Q: What surface of the target does this binder cover?

A: The target is an outer membrane protein with a beta-barrel domain. The binder, a nanobody, covers a patch of loops and adjoining strands where tryptophans sit among polar side chains. All structures and outcomes here are computed predictions, with nothing measured.

Q: These are the sequences, each numbered sequentially rather than by an antibody scheme.

Target: MRKILCATGILLASVSVAHASSSTMSNFSYDYAEARIGISPLTYGAGFSKSIHPNAHIIASVDTEFDSDWNLAAGVGFHAPINNWADVTGELKLRNEKSEKHDGSGGKVGMEVNIGVRQWLGPQLEVGGLIGHTSIDDDDNVIGAIYGRFHATELFSIGAEGRFNDTYGDTVLLTTRFKF

Starting binder: EVQLVESGGGLVQAGDSLRLSCTASGRTSDIYTMAWFRQAPGKEREFVSVILLRPRATDYADSVRGRFSISADSAKNTVYLQMNSLKPEDTAVYYCAVDTDLPWDFGYDPSDYDHWGQGTQVTVSS

The predicted pose of the binder on its target:
């Protein structure tokens, strides 16, 4: 908990400083809905994000194998430009999981904190990643993700993401995202 | 082939605003990046602003940041440059440019663009 609180405090302070020193708006959308398909194991899900401030968003997701399991997350995030083609992000989420790791009626409740980056590599290609920490029930865990996202149109993109050491282990997700 | 037509230039007073338009026609589905450049008398063509059409991501030259705004209307195949708080040093011929080649660059150099408009004159008097 102290490491999570320190990381959260540093991230919030960094966002505040970046916002105060910059008149540049983010070049990334935080207004979207997405469909999610995991491959190893096969999972199905949905995600949602909505900007509530030029530097803040709400975020939520659900993933399931449809095998008496679920992975729910909801929270708030901050984002700020590092430069014109990259944002730093920080998110604080409430988690509820029912899985082999956290088996129980109604699942187990916990928290996640993460820090990440979104980066344009060109007019259609976004990459990024995050590192984070979860504390669910009595189980502390370090998680990570890396992804690539191809922006096919102004409103539609497809992405591939590797997630590490999370609810379903080391997994690959395919996502389709629609901006609003 | 893509053709570009700029409009909206003119003579204005310092502090005024002006909105430039650039309409693309022809094979517009292959346009990845649209930009504005300008050329003052006796100077080389310089970058003003760029928009990456898929992400709607934008950038600006430092000399115009906070005063100019680029936007696009995909339904009309048109990019706009809203120029506020104009200064005499903004006097130039403004050119619209598009890139239809592979999109590995962010479009800051004139050599990144394969199609150009004819230019529209903007003159800002004291």
């Amino acid at each position: 908990m102290r490491k999570i609180l320190c990381a959260t405090g540093i991230l919030l302070a960094s966002v505040s400083v970046a916002h105060a020193s910059s008149s540049t708006m983010s070049n990334f959308s935080y207004d979207y809905a997405e469909a999610r398909i995991g491959i190893s194991p096969l999972t199905y899900g949905a995600g949602f994000s909505k900007s509530i401030h030029p530097n803040a968003h709400i975020i939520a997701s659900v993933d399931t194998e449809f095998d008496s399991d679920w992975n729910l997350a909801a929270g708030v995030g901050f984002h700020a430009p590092i430069n014109n083609w990259a944002d730093v992000t920080g998110e604080l989420k409430l988690r509820n999981e029912k899985s082999e790791k956290h088996d129980g009626s109604g699942g187990k409740v916990g928290m996640e904190v993460n820090i990440g980056v979104r980066q344009w590599l060109g007019p259609q290609l976004e990459v990024g990643g995050l590192i984070g920490h979860t504390s669910i029930d009595d189980d502390d865990n370090v998680i990570g993700a890396i992804y690539g996202r191809f922006h096919a149109t102004e409103l539609f993109s497809i992405g591939a993401e590797g997630r590490f050491n999370d609810t379903y282990g080391d997994t690959v997700l395919l996502t389709t995202r629609f901006k609003f | 082939e893509v053709q570009l037509v700029e409009s909206g230039g003119g003579l204005v007073q310092a502090g005024d605003s002006l909105r430039l338009s650039c309409t693309a026609s022809g094979r517009t589905s292959d346009i990845y990046t649209m930009a504005w450049f300008r050329q003052a008398p006796g100077k080389e063509r310089e970058f003003v602003s760029v928009i990456l059409l898929r992400p709607r991501a934008t950038d600006y030259a430092d000399s115009v940041r906070g005063r100019f705004s680029i936007s696009a209307d995909s339904a009309k195949n048109t990019v706009y440059l809203q120029m506020n708080s104009l200064k005499p040093e903004d006097t130039a011929v403004y050119y619209c440019a598009v890139d239809t080649d592979l999109p590995w660059d962010f479009g800051y150099d004139p050599s990144d663009y394969d199609h150009w408009g004819q230019g529209t004159q903007v003159t800002v008097s004291s």

Would the mutant with D105→E and Y108→F, both in CDR3, be a stronger or weaker candidate?

A: Much weaker, the predictions suggest, and no reliable binding pose emerges. D105 only grazes target P123, but Y108 lies against target W85 and hydrogen-bonds to it. Phenylalanine lacks the hydroxyl, which may matter, though the two changes cannot be separated. The parent sequence, meaning the best design so far, stays.

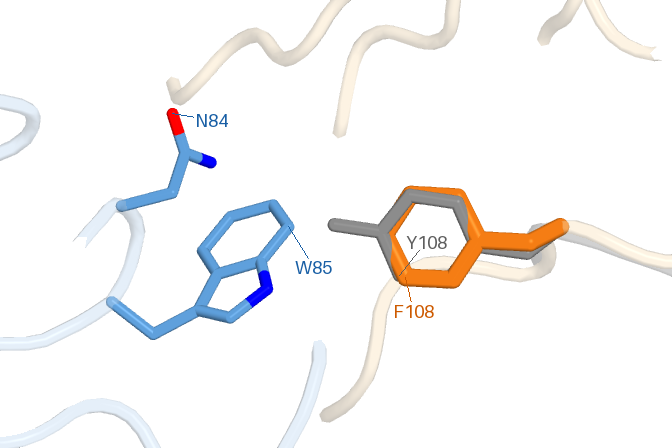
Y108→F on the parent pose near target N84 and W85, with the old side chain gray, the new one orange and target residues blue. The close-ups each come from a single predicted structure, whose polar contacts are dashed; the text counts only contacts that most of the models share.

Q: True or false: with L52→P and A57→K in CDR2, plus D105→S, the binder no longer matches the parent sequence.

A: True, predicted binding is far worse, with no dependable pose. L52 rests on target W85 and P123, and A57 on target N27 and W85. Proline could distort the backbone, while a long, charged lysine may fit poorly beside the tryptophan.

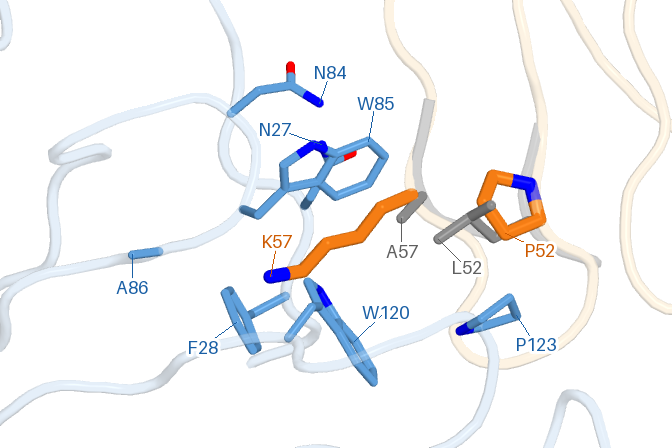
A57→K and L52→P on the parent pose near target N27, W85 and P123.

Q: Does the mutant with R56→T and F106→L show enhanced affinity?

A: No, predicted affinity is sharply diminished, and the pose is uncertain. Threonine cannot reproduce R56's salt bridge to target E154. F106, in CDR3, nestles among target W85, W120, L121 and G122, where leucine offers less surface. Either loss could be responsible.

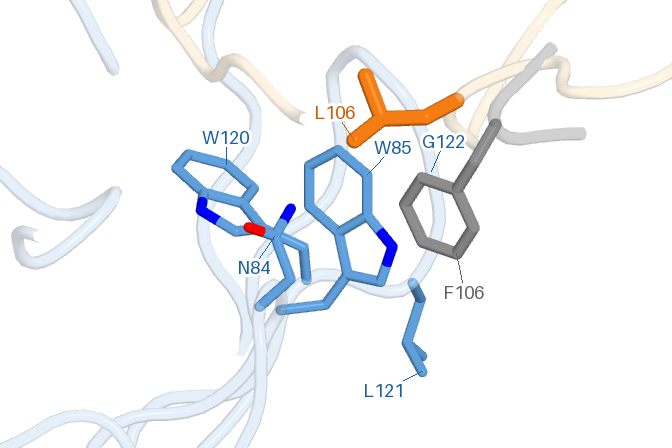
F106→L on the parent pose among target W85, W120, L121 and G122.

Q: Hypothetically, would T58→A, D59→E and F106→W make binding worse or better?

A: Far worse, by prediction, with no convincing placement. In CDR2, T58's backbone hydrogen-bonds to target N27 and N84, and D59 lies against target N84 and W85. Both changes could disturb that fit, and tryptophan may crowd F106's site.

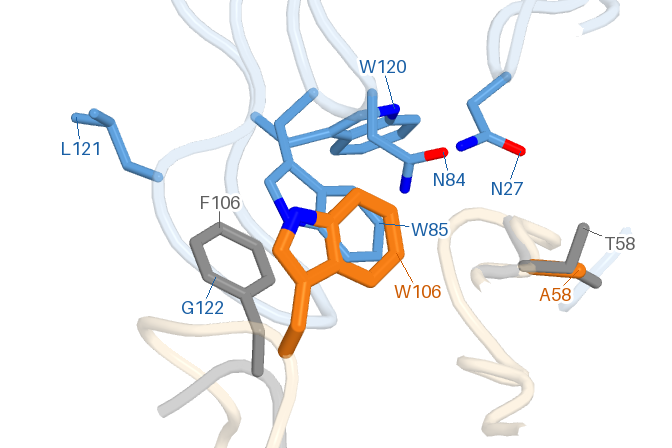
F106→W and T58→A on the parent pose near target N27, N84, W85 and W120.

Q: Is the mutant with P55→S, T58→D and F106→G a stronger binder?

A: No, it is modelled as much weaker, and it sits differently. P55, in CDR2, lies on target W120 and P123, whereas serine touches target N27 and F28 and hydrogen-bonds to the S26 backbone. The binder's D58 merely brushes target M25, and its G106 brushes target N84. Losing two nonpolar rings plausibly unseats it.

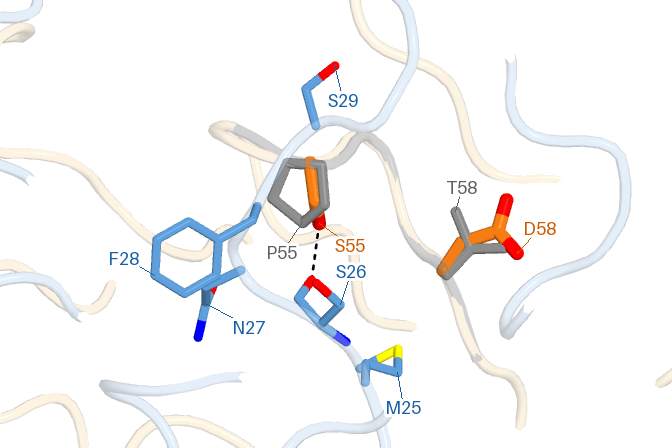
P55→S and T58→D near target M25, S26, N27 and F28, with the parent laid onto the new pose.

Q: Suppose someone swaps in Y32→F, L53→Y and F106→W. Is that an upgrade?

A: No, a large predicted downgrade, without a trustworthy pose. Y32, in CDR1, contacts target Q124, and L53, in CDR2, hardly reaches target E154. Tryptophan at 106 again accompanies a poor result, suggesting limited room, though it never appears alone.

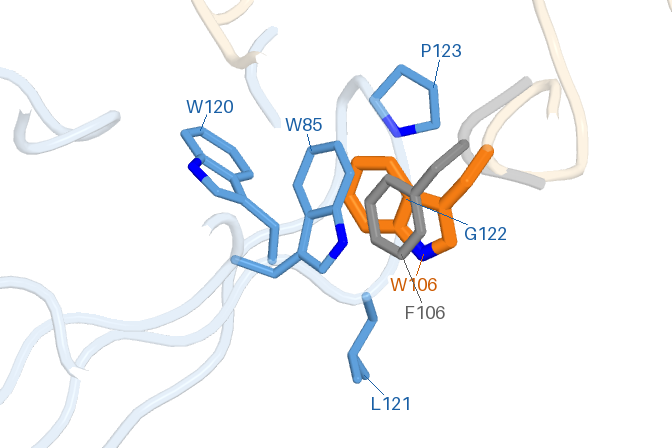
F106→W near target W85, W120, L121, G122 and P123.

Q: Would A57→P with P103→L make a stronger or weaker candidate?

A: Stronger, the predictions indicate. Proline at 57 keeps alanine's contacts with target N27 and W85 and adds W120. In CDR3, leucine at 103 trades target P123 for L125. The binder's P55 gains contact with target H151 and a backbone hydrogen bond to K179. Its R54 loses contact with target T153 but pairs backbones with E154.

Proline's compact ring plausibly suits the two tryptophans and steadies CDR2, but neither change can take sole credit. Both enter the parent sequence.

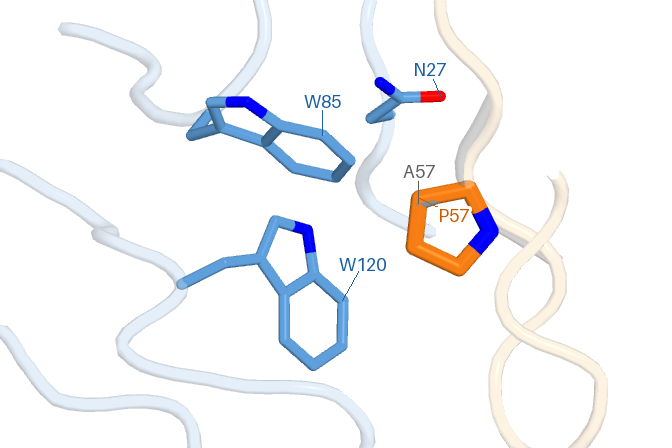
A57→P beside target N27, W85 and W120.

Q: True or false: with F106→P and Y108→K, binding falls below that of the new parent sequence.

A: True, it is predicted to fall a long way, leaving no reliable pose. Both original rings lie against target W85, so this mutant probably strips away much of the aromatic packing there.

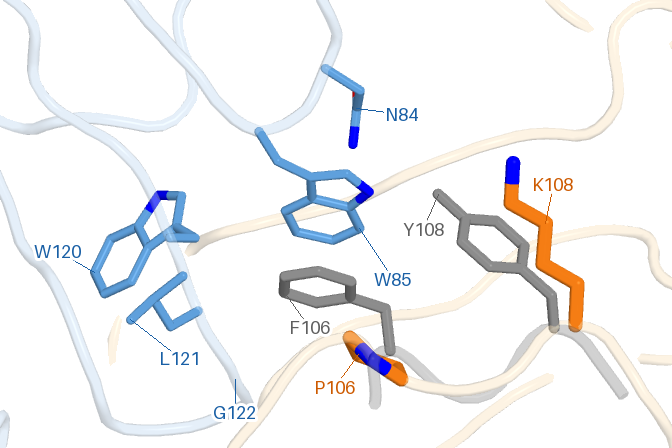
F106→P and Y108→K on the parent pose near target W85, W120 and L121.

Q: Do R54→T and P55→L enhance affinity?

A: No, computed affinity is greatly diminished, and the placement is unresolved. R54 lies along target Q124, which threonine may be too short to reach. P55 fits against target W120, P123 and H151. Leucine is also nonpolar, but its shape and freer backbone could upset the neighboring hydrogen bonds.

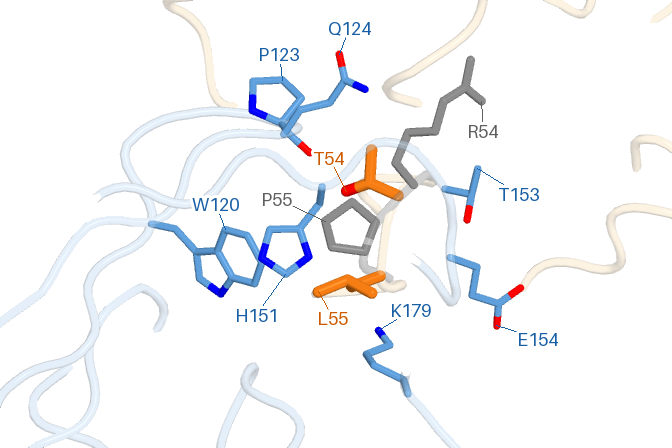
R54→T and P55→L on the parent pose near target W120, Q124, H151 and E154.

Q: Hypothetically, would P55→S, D59→E and F106→L be worse or better?

A: Much worse in the prediction, despite some new contacts. Serine keeps target W120 and H151 and hydrogen-bonds to the P123 backbone, but loses the bond to K179. The binder's E59 gains a hydrogen bond to target N84 as T58 loses one, and its V50 meets target W85. Leucine at 106 keeps target W85 and G122 but loses W120 and L121. The gains apparently do not compensate.

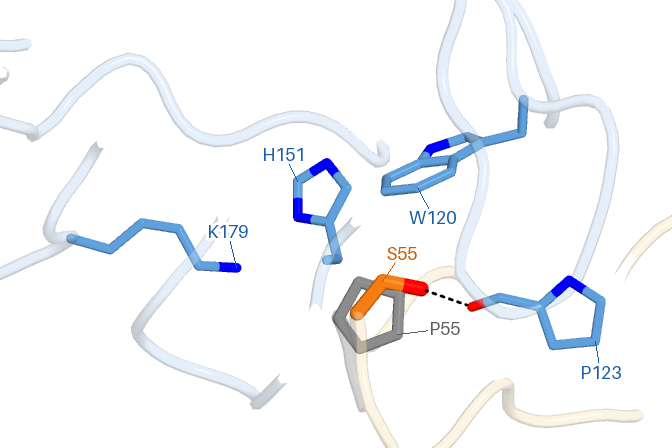
P55→S near target W120, P123, H151 and K179.

Q: Is the mutant with Y32→N, L103→I and D105→N a stronger binder?

A: Yes, it is predicted to be stronger. Asparagine at 32 touches target Q124, as tyrosine does. Isoleucine at 103 gives up target L125 and only skims L121, G122 and P123, the same stretch that position 105 skims before and after losing its charge. These contacts do not explain the gain. All three changes join the parent sequence.

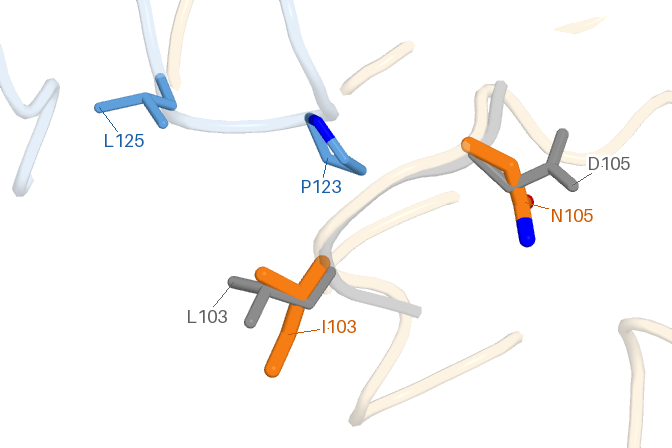
L103→I and D105→N near target P123 and L125.

Q: Suppose someone swaps in T33→N and F106→L. Would that be an upgrade?

A: No, a steep predicted downgrade, with no dependable pose. T33, in CDR1, scarcely touches target P123, so the likelier cause is losing F106's broad contact with the target tryptophans.

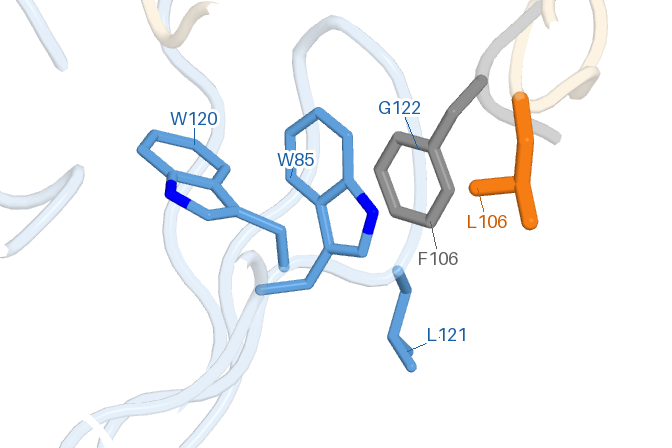
F106→L on the parent pose beside target W85, W120, L121 and G122.

Q: Would P55→L, F106→Y and Y108→H give a stronger or weaker candidate?

A: Far weaker, as modelled, and no clear pose forms. Positions 106 and 108 stay aromatic but become more polar, which may suit target W85 poorly. P55's fit against target W120 is also at stake, so the cause is ambiguous.

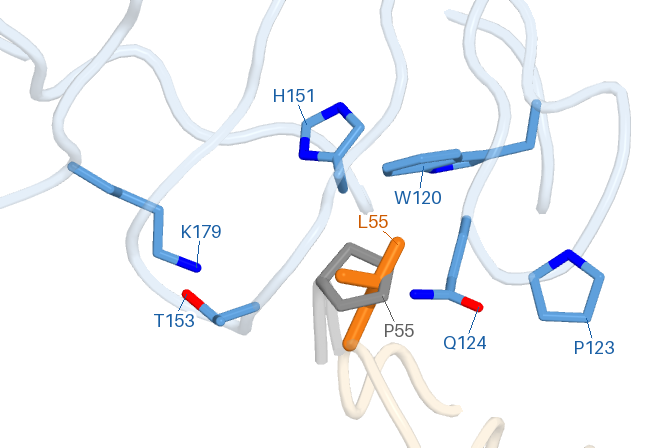
P55→L near target W120, P123, H151 and K179.

Q: True or false: with L102→M and Y108→K, the binder falls short of the parent sequence.

A: True, far short in predicted binding, with the pose in doubt. L102, in CDR3, only brushes target P123. Suspicion falls on lysine, which cannot mimic Y108's flat ring and hydroxyl against target W85.

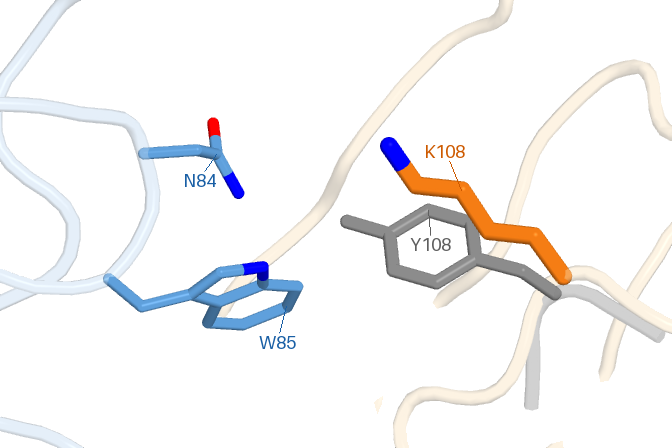
Y108→K on the parent pose near target N84 and W85.

Q: Does the mutant with I103→T and Y108→W show enhanced affinity?

A: No, expected affinity drops heavily, and no placement is convincing. Threonine adds polarity where I103 skims target L121 through P123. Tryptophan is bulkier than Y108 and lacks its hydroxyl, so an aromatic ring alone may not satisfy target W85.

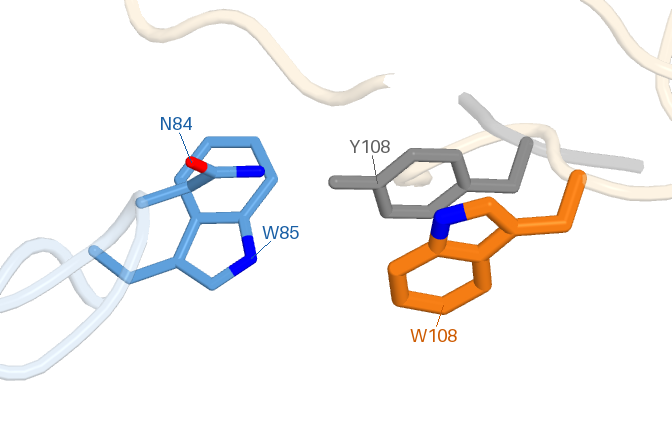
Y108→W near target N84 and W85.

Q: Hypothetically, would T58→A and F106→V make binding worse or better?

A: Considerably worse, the predictions say. Alanine keeps the backbone hydrogen bond to target N27 but loses the one to N84. Valine touches only target W85, apparently too short to reach W120, L121 and G122. The binder's N32 and V50 gain contacts with target P123 and W85 respectively, without rescuing the mutant.

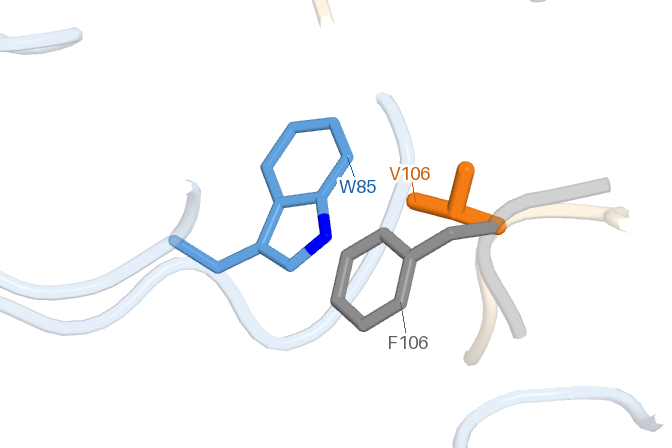
F106→V beside target W85, with the parent laid onto the new pose.

Q: Which design comes out best?

A: The one carrying Y32→N, A57→P, P103→I and D105→N. It is predicted to bind better than the starting design, with a confidently modelled interface.

Final binder: EVQLVESGGGLVQAGDSLRLSCTASGRTSDINTMAWFRQAPGKEREFVSVILLRPRPTDYADSVRGRFSISADSAKNTVYLQMNSLKPEDTAVYYCAVDTDLIWNFGYDPSDYDHWGQGTQVTVSS

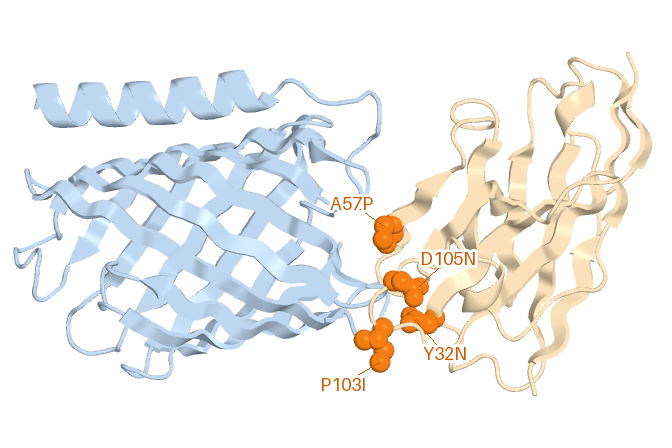
The final complex, with the target pale blue, the binder pale orange and side chains that differ from the start as orange spheres.

Q: What does this target want from a binder?

A: The predictions favor close nonpolar packing around target W85 and W120, supplied by the binder's L52, P55, P57, F106 and Y108, with its W104 covering target L121 and L125. Polar contacts surround that core. Y108 hydrogen-bonds to target W85, R56 forms a salt bridge with target E154, and the binder backbone at 54, 55 and 58 bonds to target E154, K179, N27 and N84.

Binder positions 32, 103 and 105 appear more adaptable, accepting asparagine, isoleucine and asparagine together. The predictions discourage replacing proline at 55, phenylalanine at 106 or tyrosine at 108, even with similar residues, and caution against shortening the arginines at 54 and 56 or altering T58. Every mutant combines changes, so these preferences remain inferences.